The target is an NYN domain-containing protein from Pseudomonas.

Target sequence: MRTGIYVDSDNISSSGGSYMRYETLRRFYEASSVVTIAKAYHAFDEVLAEEKPEYANWHAAHVARIQGAGFRLLIKPVKRYNNDTGTSRKGNVDVELTVDVLTQADKLDRVVLVTGDGDFVALAQALQAKGVRVEVVAFKNISSDLVQIADVFLNAYLIPDILAGDAQPRDRVIQIMNVDLNGQRAFYSCLEQAPTSLSPDDPAWLRGELRLTKSMIDSRNFRPGKILAWRGRNADEQAFEVLATQRL

Starting nanobody (VHH), numbered sequentially along the chain: QLQLQESGPGLVKPSETLSLTCTVSGGSVDDDFFFWSWIRQPPGKGLEWIGHIHNSRYTDYNPSLENRVTISVDTSKNQFSLKLSSVTAADTAVYYCARTLKFEGYPYDFDYRGQGTLVTVSS

Structure prediction before any mutation:
Amino acid sequence: MRTGIYVDSDNISSSGGSYMRYETLRRFYEASSVVTIAKAYHAFDEVLAEEKPEYANWHAAHVARIQGAGFRLLIKPVKRYNNDTGTSRKGNVDVELTVDVLTQADKLDRVVLVTGDGDFVALAQALQAKGVRVEVVAFKNISSDLVQIADVFLNAYLIPDILAGDAQPRDRVIQIMNVDLNGQRAFYSCLEQAPTSLSPDDPAWLRGELRLTKSMIDSRNFRPGKILAWRGRNADEQAFEVLATQRL
Amino acid sequence: QLQLQESGPGLVKPSETLSLTCTVSGGSVDDDFFFWSWIRQPPGKGLEWIGHIHNSRYTDYNPSLENRVTISVDTSKNQFSLKLSSVTAADTAVYYCARTLKFEGYPYDFDYRGQGTLVTVSS
């Protein structure tokens, strides 16, 4: 199976993934396929880089990390506009990404879109019409329409070791799949390693249940689609951090 | 030069909604590269990130506050706003609006910040 990974880097960096490890993302899909294409798309403001050394330094490090992980990086210059309220910066890579994916789709069995941007619904549909499997990966602020159209949606927090350094939750990341309030239980899924197949029953998927205390129920943090960091100690509200909410 | 100015009531009763506006001048809130952020500093404590908004209406909130927080942007007035519902004395703090480069991921790395406004929750 031939996989193309296409990263909307600016969307991801602004949506929980600013410390995403691109090598970890690539290796996750290499467990089940041959990753033949890995591309990332980034808008760069050269004027801002001259004005702010910290932005220039971040950009250089960002480029090095992406390229070092074996991604080809397309860098688009930002357009600046001056109006009555001041300078406005416009730069997105939706067209460049879309053209690349559609041009390369004939050589792929799976396209992984790493973005939460709902503007890519039409791209996903066009790929599916060509018989290409479309998977979507993102951390936060994900279009419900994009999730619904994708053949598979994966919340990126569930990918083991996906965030660098202190940005990575130290303990297990779980997704609440369903809840039985009368039985005071929530059922969850998590990953400790990359799946090696496309089966939703791949043994990499670990499943379990939580007993819900009154405070956990009252918090409303234990509902289907919640993404939680769980320390694996006492199963009370204090042992969990809400990372994101996804509709299933 | 970019300037940010907080405005709103300095006194809020418990259980009510704290509402603040940040007016931006010398720059546009309609900017793809920046988040428009709210932070606060409770008395005797460090800075606490509340959340931010992008010009696409995309928001991210501190998980400890997300059930009570709404941040919005009005590009026509070049403003963004904070609403924090069901306040208690623990919400007494100096509130700041700020601009953050979206690609850095640290909520406390501000290139411009307002002077701050004290909001007291009086029981």

All structures and binding outcomes here are computed predictions, and nothing is measured.

Asp32Arg, in CDR1, ranks far lower than the starting design, which stays the template. Asp32 forms a salt bridge with target Lys90 and hydrogen-bonds to the target backbone at Arg89 and Gly91. The variant has no reliably modelled binding pose, plausibly because it puts a long, positive side chain beside two basic residues.

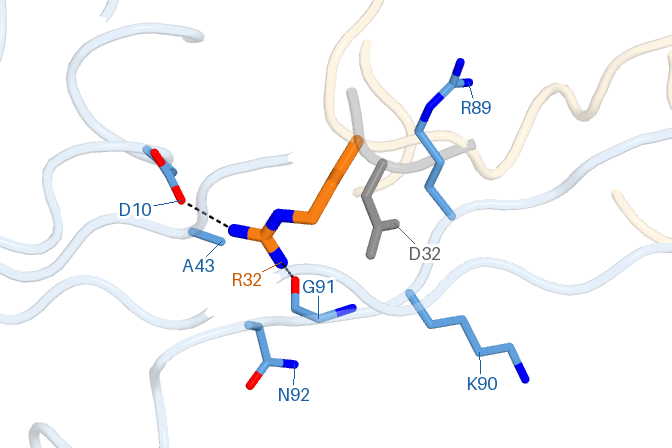
Asp32Arg, with the old side chain in gray, the new one in orange, and target residues including Arg89, Lys90 and Gly91 in blue. Throughout, dashed lines are the polar contacts of just the one model drawn; the text follows the consensus of the predictions, so the two can differ.

Asp32Asn is also predicted to bind far worse, and is dropped. Asparagine keeps roughly the size and shape of aspartate but cannot form the salt bridge to target Lys90. The complex again becomes uncertain, which suggests that the negative charge itself matters here.

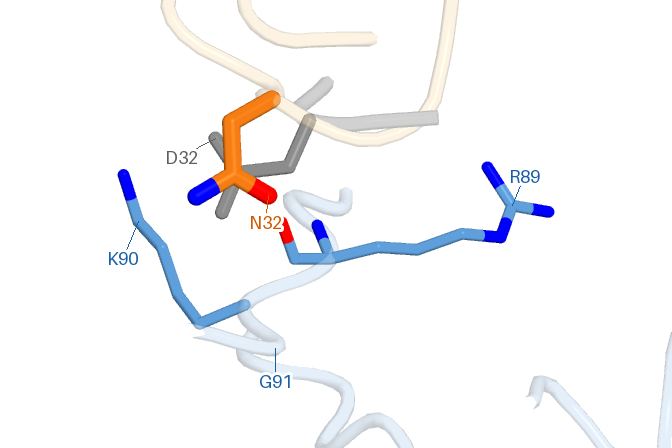
Asp32Asn beside target Arg89, Lys90 and Gly91.

Phe33Val ranks lower than the template and is set aside. In CDR1, Phe33 nestles among target Ala43, Phe44, Asp45, Tyr55, Val78 and Arg89. Valine is still hydrophobic but probably too short to fill that space, although the variant's placement is too uncertain to confirm this.

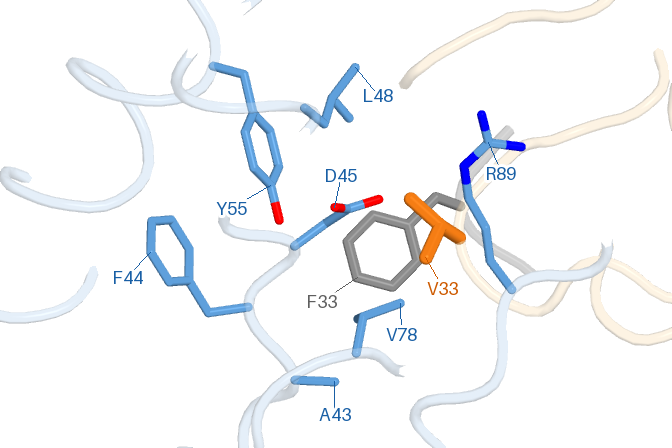
Phe33Val among target residues including Ala43, Phe44, Tyr55, Val78 and Arg89.

Tyr58Pro + Phe103Asn is expected to be a much weaker binder, so the template stands. Tyr58 in CDR2 rests against target Asn141, while Phe103 in CDR3 lies against target Tyr55 and Trp58. No dependable pose emerges for the variant. Proline may distort CDR2 and asparagine gives up aromatic packing, but the two effects cannot be separated.

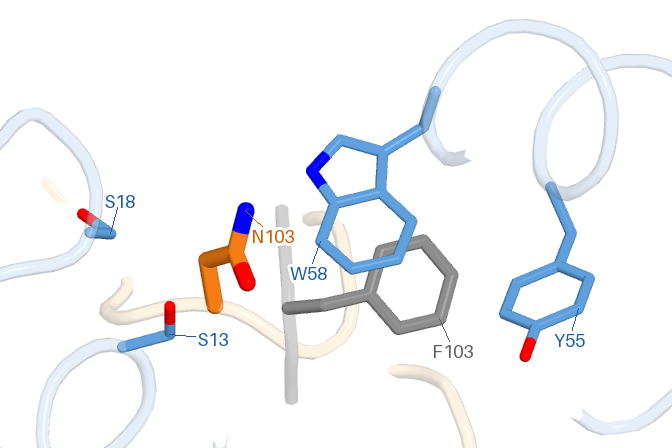
Phe103Asn with target Ser13, Ser18, Tyr55 and Trp58.

Gly105Leu + Tyr106Ala ranks higher and becomes the template. Both original CDR3 residues only graze target Tyr19, with Gly105 also brushing target Ser18. Neither replacement makes a consistent contact, and the backbone of binder Phe103 loses its hydrogen bond to target Trp58. The contacts do not explain the gain, and neither mutation can be credited alone.

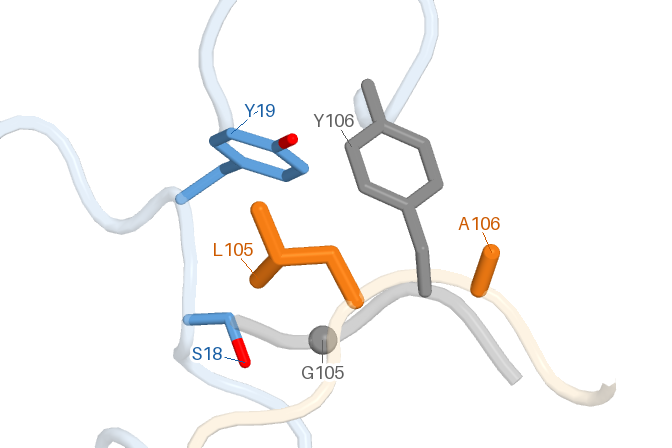
Gly105Leu + Tyr106Ala with target Ser18 and Tyr19.

With Leu105Tyr, the nanobody is predicted to bind worse, and leucine stays. The tyrosine reaches target Tyr19 and Trp58, where leucine has no steady partner. Added contact is evidently not enough, perhaps because accommodating the ring pulls CDR3 out of a favorable shape.

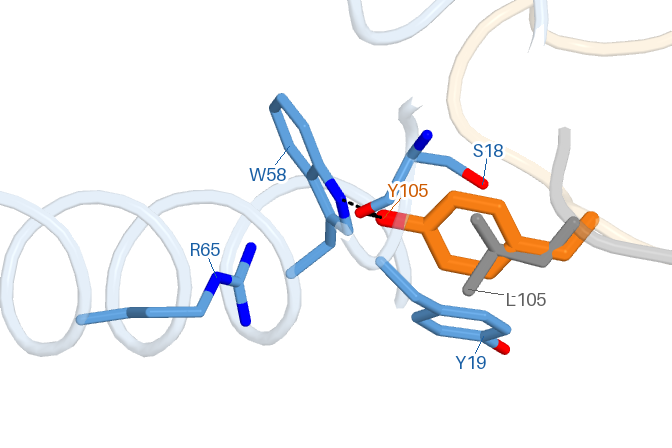
Leu105Tyr with target Ser18, Tyr19, Trp58 and Arg65.

Asp30Tyr + Lys102Asn ranks far lower and is discarded. In the template, Asp30 of CDR1 forms a salt bridge with target Lys90 and a backbone hydrogen bond to target Ser88, while Lys102 of CDR3 leans on target Ser14. The variant cannot be placed with confidence. Losing an acid beside the target's lysine is a plausible cause, though the pair does not isolate it.

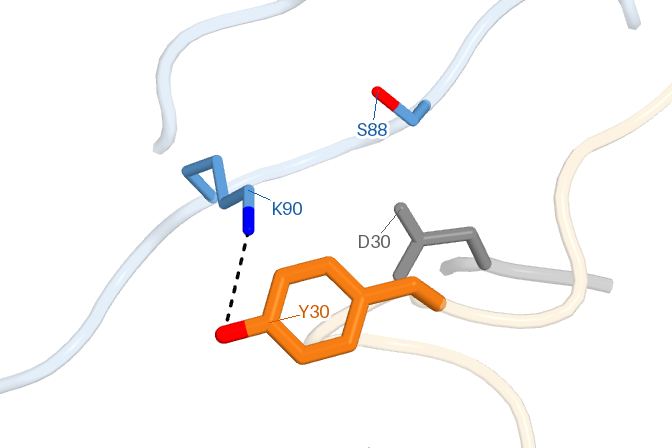
Asp30Tyr beside target Ser88 and Lys90.

Tyr58Phe leaves the ranking essentially unchanged, and the template keeps tyrosine. Either ring sits against target Asn141, so the hydroxyl appears dispensable. The neighboring binder residue Arg57 gains salt bridges to target Asp117 and Asp119, with no net benefit.

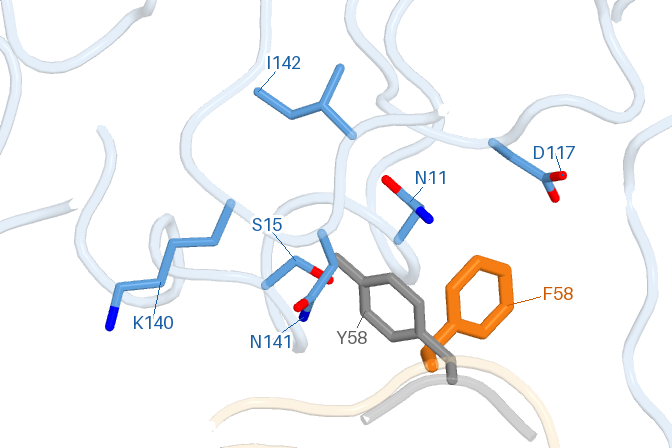
Tyr58Phe with target residues including Asp117, Lys140 and Asn141.

Phe35Asn is predicted to bind about as well as the template and is not carried forward. This CDR1 position loses its contact with target Ser14, and the backbone of binder Asp30 loses its hydrogen bond to target Ser88. Neither interaction seems to contribute much in this setting.

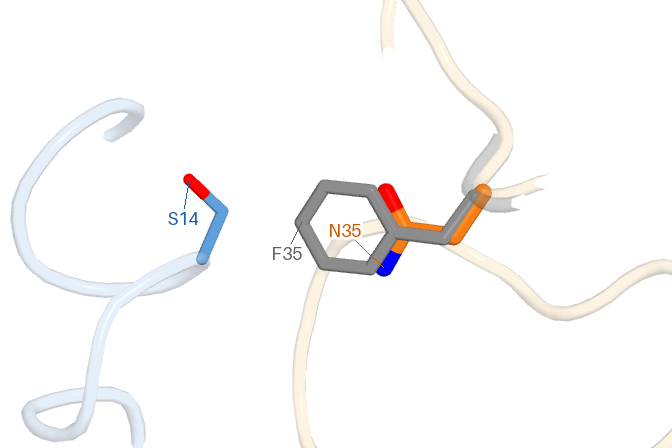
Phe35Asn with target Ser14.

Asp32Asn + Glu104Leu is expected to be a weaker binder, and neither mutation is kept. Asn32 retains the hydrogen bond to target Gly91 but loses the salt bridge to Lys90 and the backbone pairing with Arg89. Binder Asp30 and Asp31 also lose hydrogen bonds to that strand. In CDR3, Leu104 settles against target Glu54 and Trp58, whereas glutamate only skims target Ser18. The new packing apparently fails to make up for a loosened CDR1.

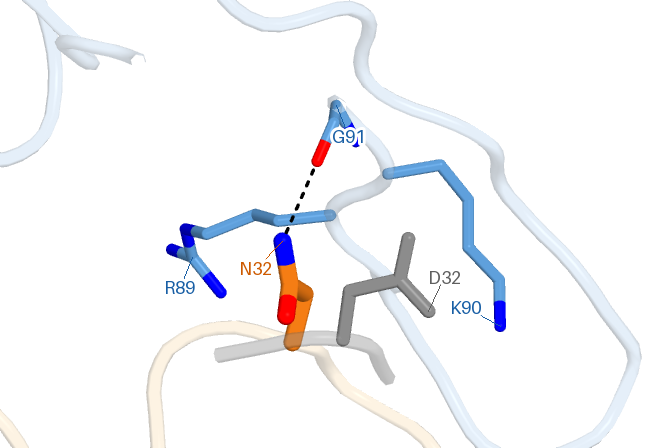
Asp32Asn with target Arg89, Lys90 and Gly91.

Asp31Ala ranks far lower, so aspartate stays. Asp31 lies against target Ser88 and Arg89, holding the arginine through both a salt bridge and a hydrogen bond to its backbone. Alanine's methyl group can supply neither, which probably explains why no convincing complex is modelled.

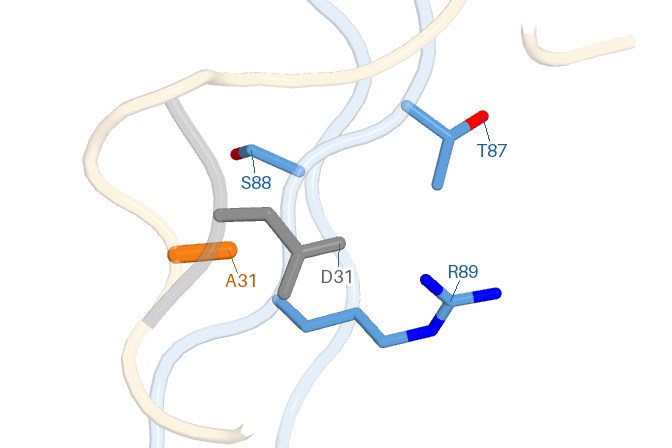
Asp31Ala beside target Thr87, Ser88 and Arg89.

For Lys102Ser, predicted binding is about the same, and the template is unchanged. Lysine rests on target Ser14, while serine only just reaches Ser13 and Ser14. Other contacts shift: binder Leu101 meets target Glu54, for example, and binder Phe103 leaves target Asp10. The lysine's length and charge appear to add little.

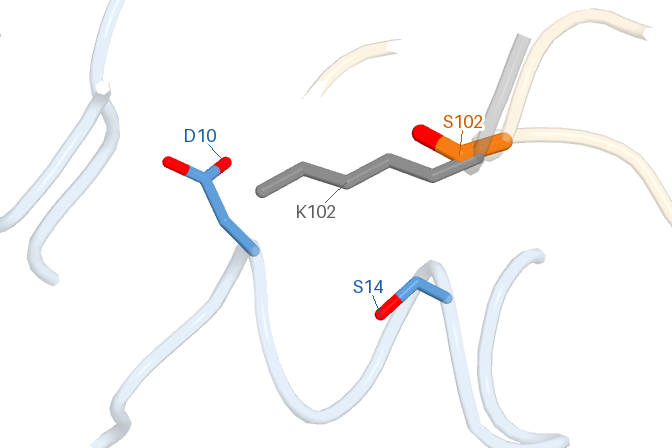
Lys102Ser with target Asp10 and Ser14.

Lys102Tyr is predicted to bind better and becomes the template. Where lysine touches only target Ser14, tyrosine fits against Ser13, Ser14 and Trp58 and hydrogen-bonds to Asp10. The backbone of binder Phe103 also gains a hydrogen bond to target Ser18. Since serine makes no difference here, the gain probably comes from a ring with a polar tip, more than from removing the charge.

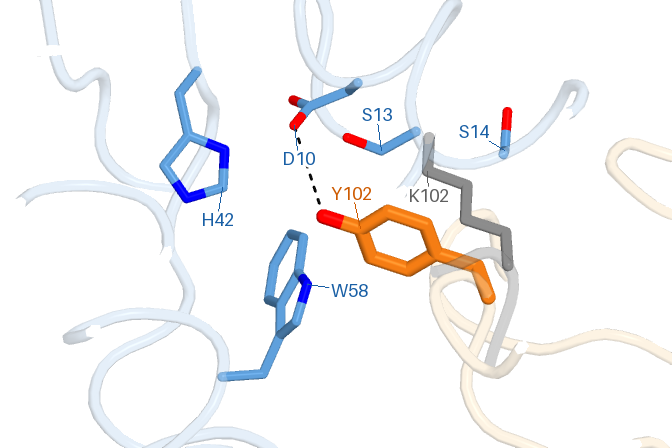
Lys102Tyr among target Asp10, Ser13, Ser14, His42 and Trp58.

Phe35Tyr ranks lower, and phenylalanine is retained. A hydrogen bond to the backbone of target Ser14 replaces simple packing, but binder Phe103 loses its hydrogen bond to target Ser18, and binder Leu105 loses a contact it makes with target Ala167 in this template. Given that the smaller asparagine is tolerated on the previous template, the extra reach of tyrosine may be nudging CDR3 out of place.

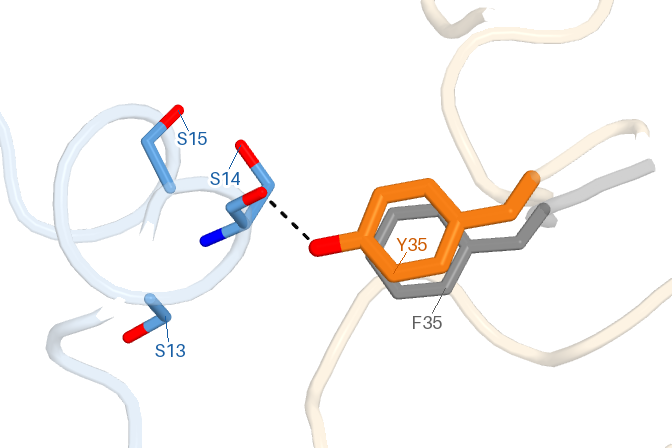
Phe35Tyr beside target Ser13, Ser14 and Ser15.

Phe34Pro is expected to be a far weaker binder and is dropped. Phe34 in CDR1 contacts target Leu48 and Lys52, whereas proline merely brushes target Arg89. Binder Ser28 also loses its hold on target Thr87 and Ser88, and binder Asp32 its hydrogen bond to target Gly91. Proline's constrained backbone likely reshapes the loop, on top of the loss of the aromatic ring.

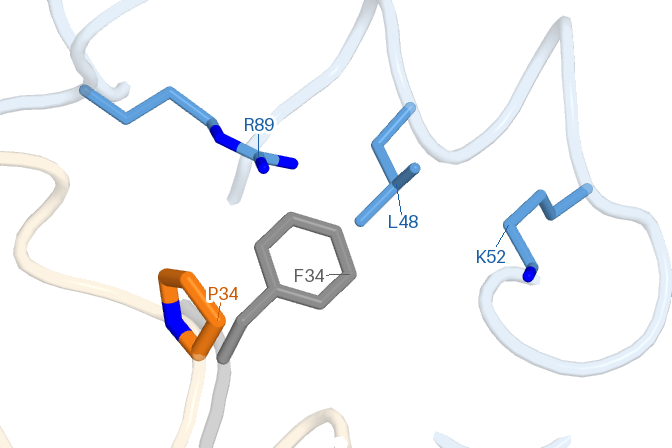
Phe34Pro with target Leu48, Lys52 and Arg89.

Ala106Asp ranks higher and is carried forward. Neither alanine nor aspartate makes a persistent contact with the target from this CDR3 position, so the contacts do not account for the result. An effect on loop shape or overall charge is possible.

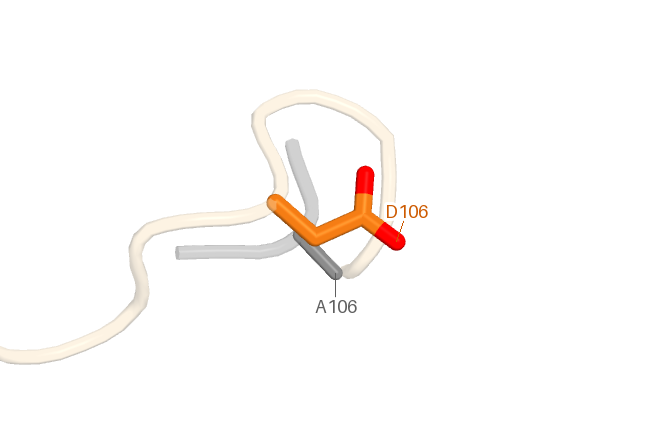
Ala106Asp, with no target residue close enough to be drawn.

The best design combines Lys102Tyr + Gly105Leu + Tyr106Asp. It ranks far higher than the starting nanobody, and its interface is predicted with confidence.

Final sequence: QLQLQESGPGLVKPSETLSLTCTVSGGSVDDDFFFWSWIRQPPGKGLEWIGHIHNSRYTDYNPSLENRVTISVDTSKNQFSLKLSSVTAADTAVYYCARTLYFELDPYDFDYRGQGTLVTVSS

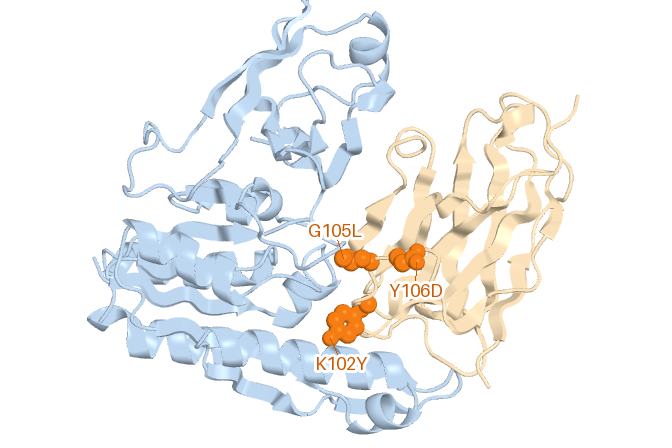
The whole final complex, with the target in pale blue, the binder in pale orange, and side chains that differ from the start as orange spheres.

Above all, the predictions favor an acidic CDR1 laid along the target segment from Thr85 to Gly91. The backbones of binder Gly27, Ser28 and Asp32 pair with that segment, while Asp30, Asp31 and Asp32 meet the positive charges of target Arg89 and Lys90. Single mutations support aspartate at 31 and 32, whereas the evidence at 30 comes only from a paired change. Next to these acids, the binder does best with phenylalanine at 33, near target Tyr55 and Val78, and at 34, against target Leu48.

In CDR3, the predictions favor tyrosine at 102, spanning target Asp10, Ser13, Ser14 and Trp58. Binder Phe103 adds aromatic packing against target Tyr55 and Trp58, though it is never changed alone. Leucine is preferred to tyrosine at 105, and aspartate to alanine at 106, for reasons the contacts leave open. Binder position 58 accepts either tyrosine or phenylalanine, and 35 tolerates asparagine.

The changes to avoid in the binder are neutralizing or reversing the CDR1 acids, shrinking Phe33, and placing proline at 34. Tyrosine at 35 or 105 is also disfavored: each makes a new interaction with the target, yet is predicted to bind worse.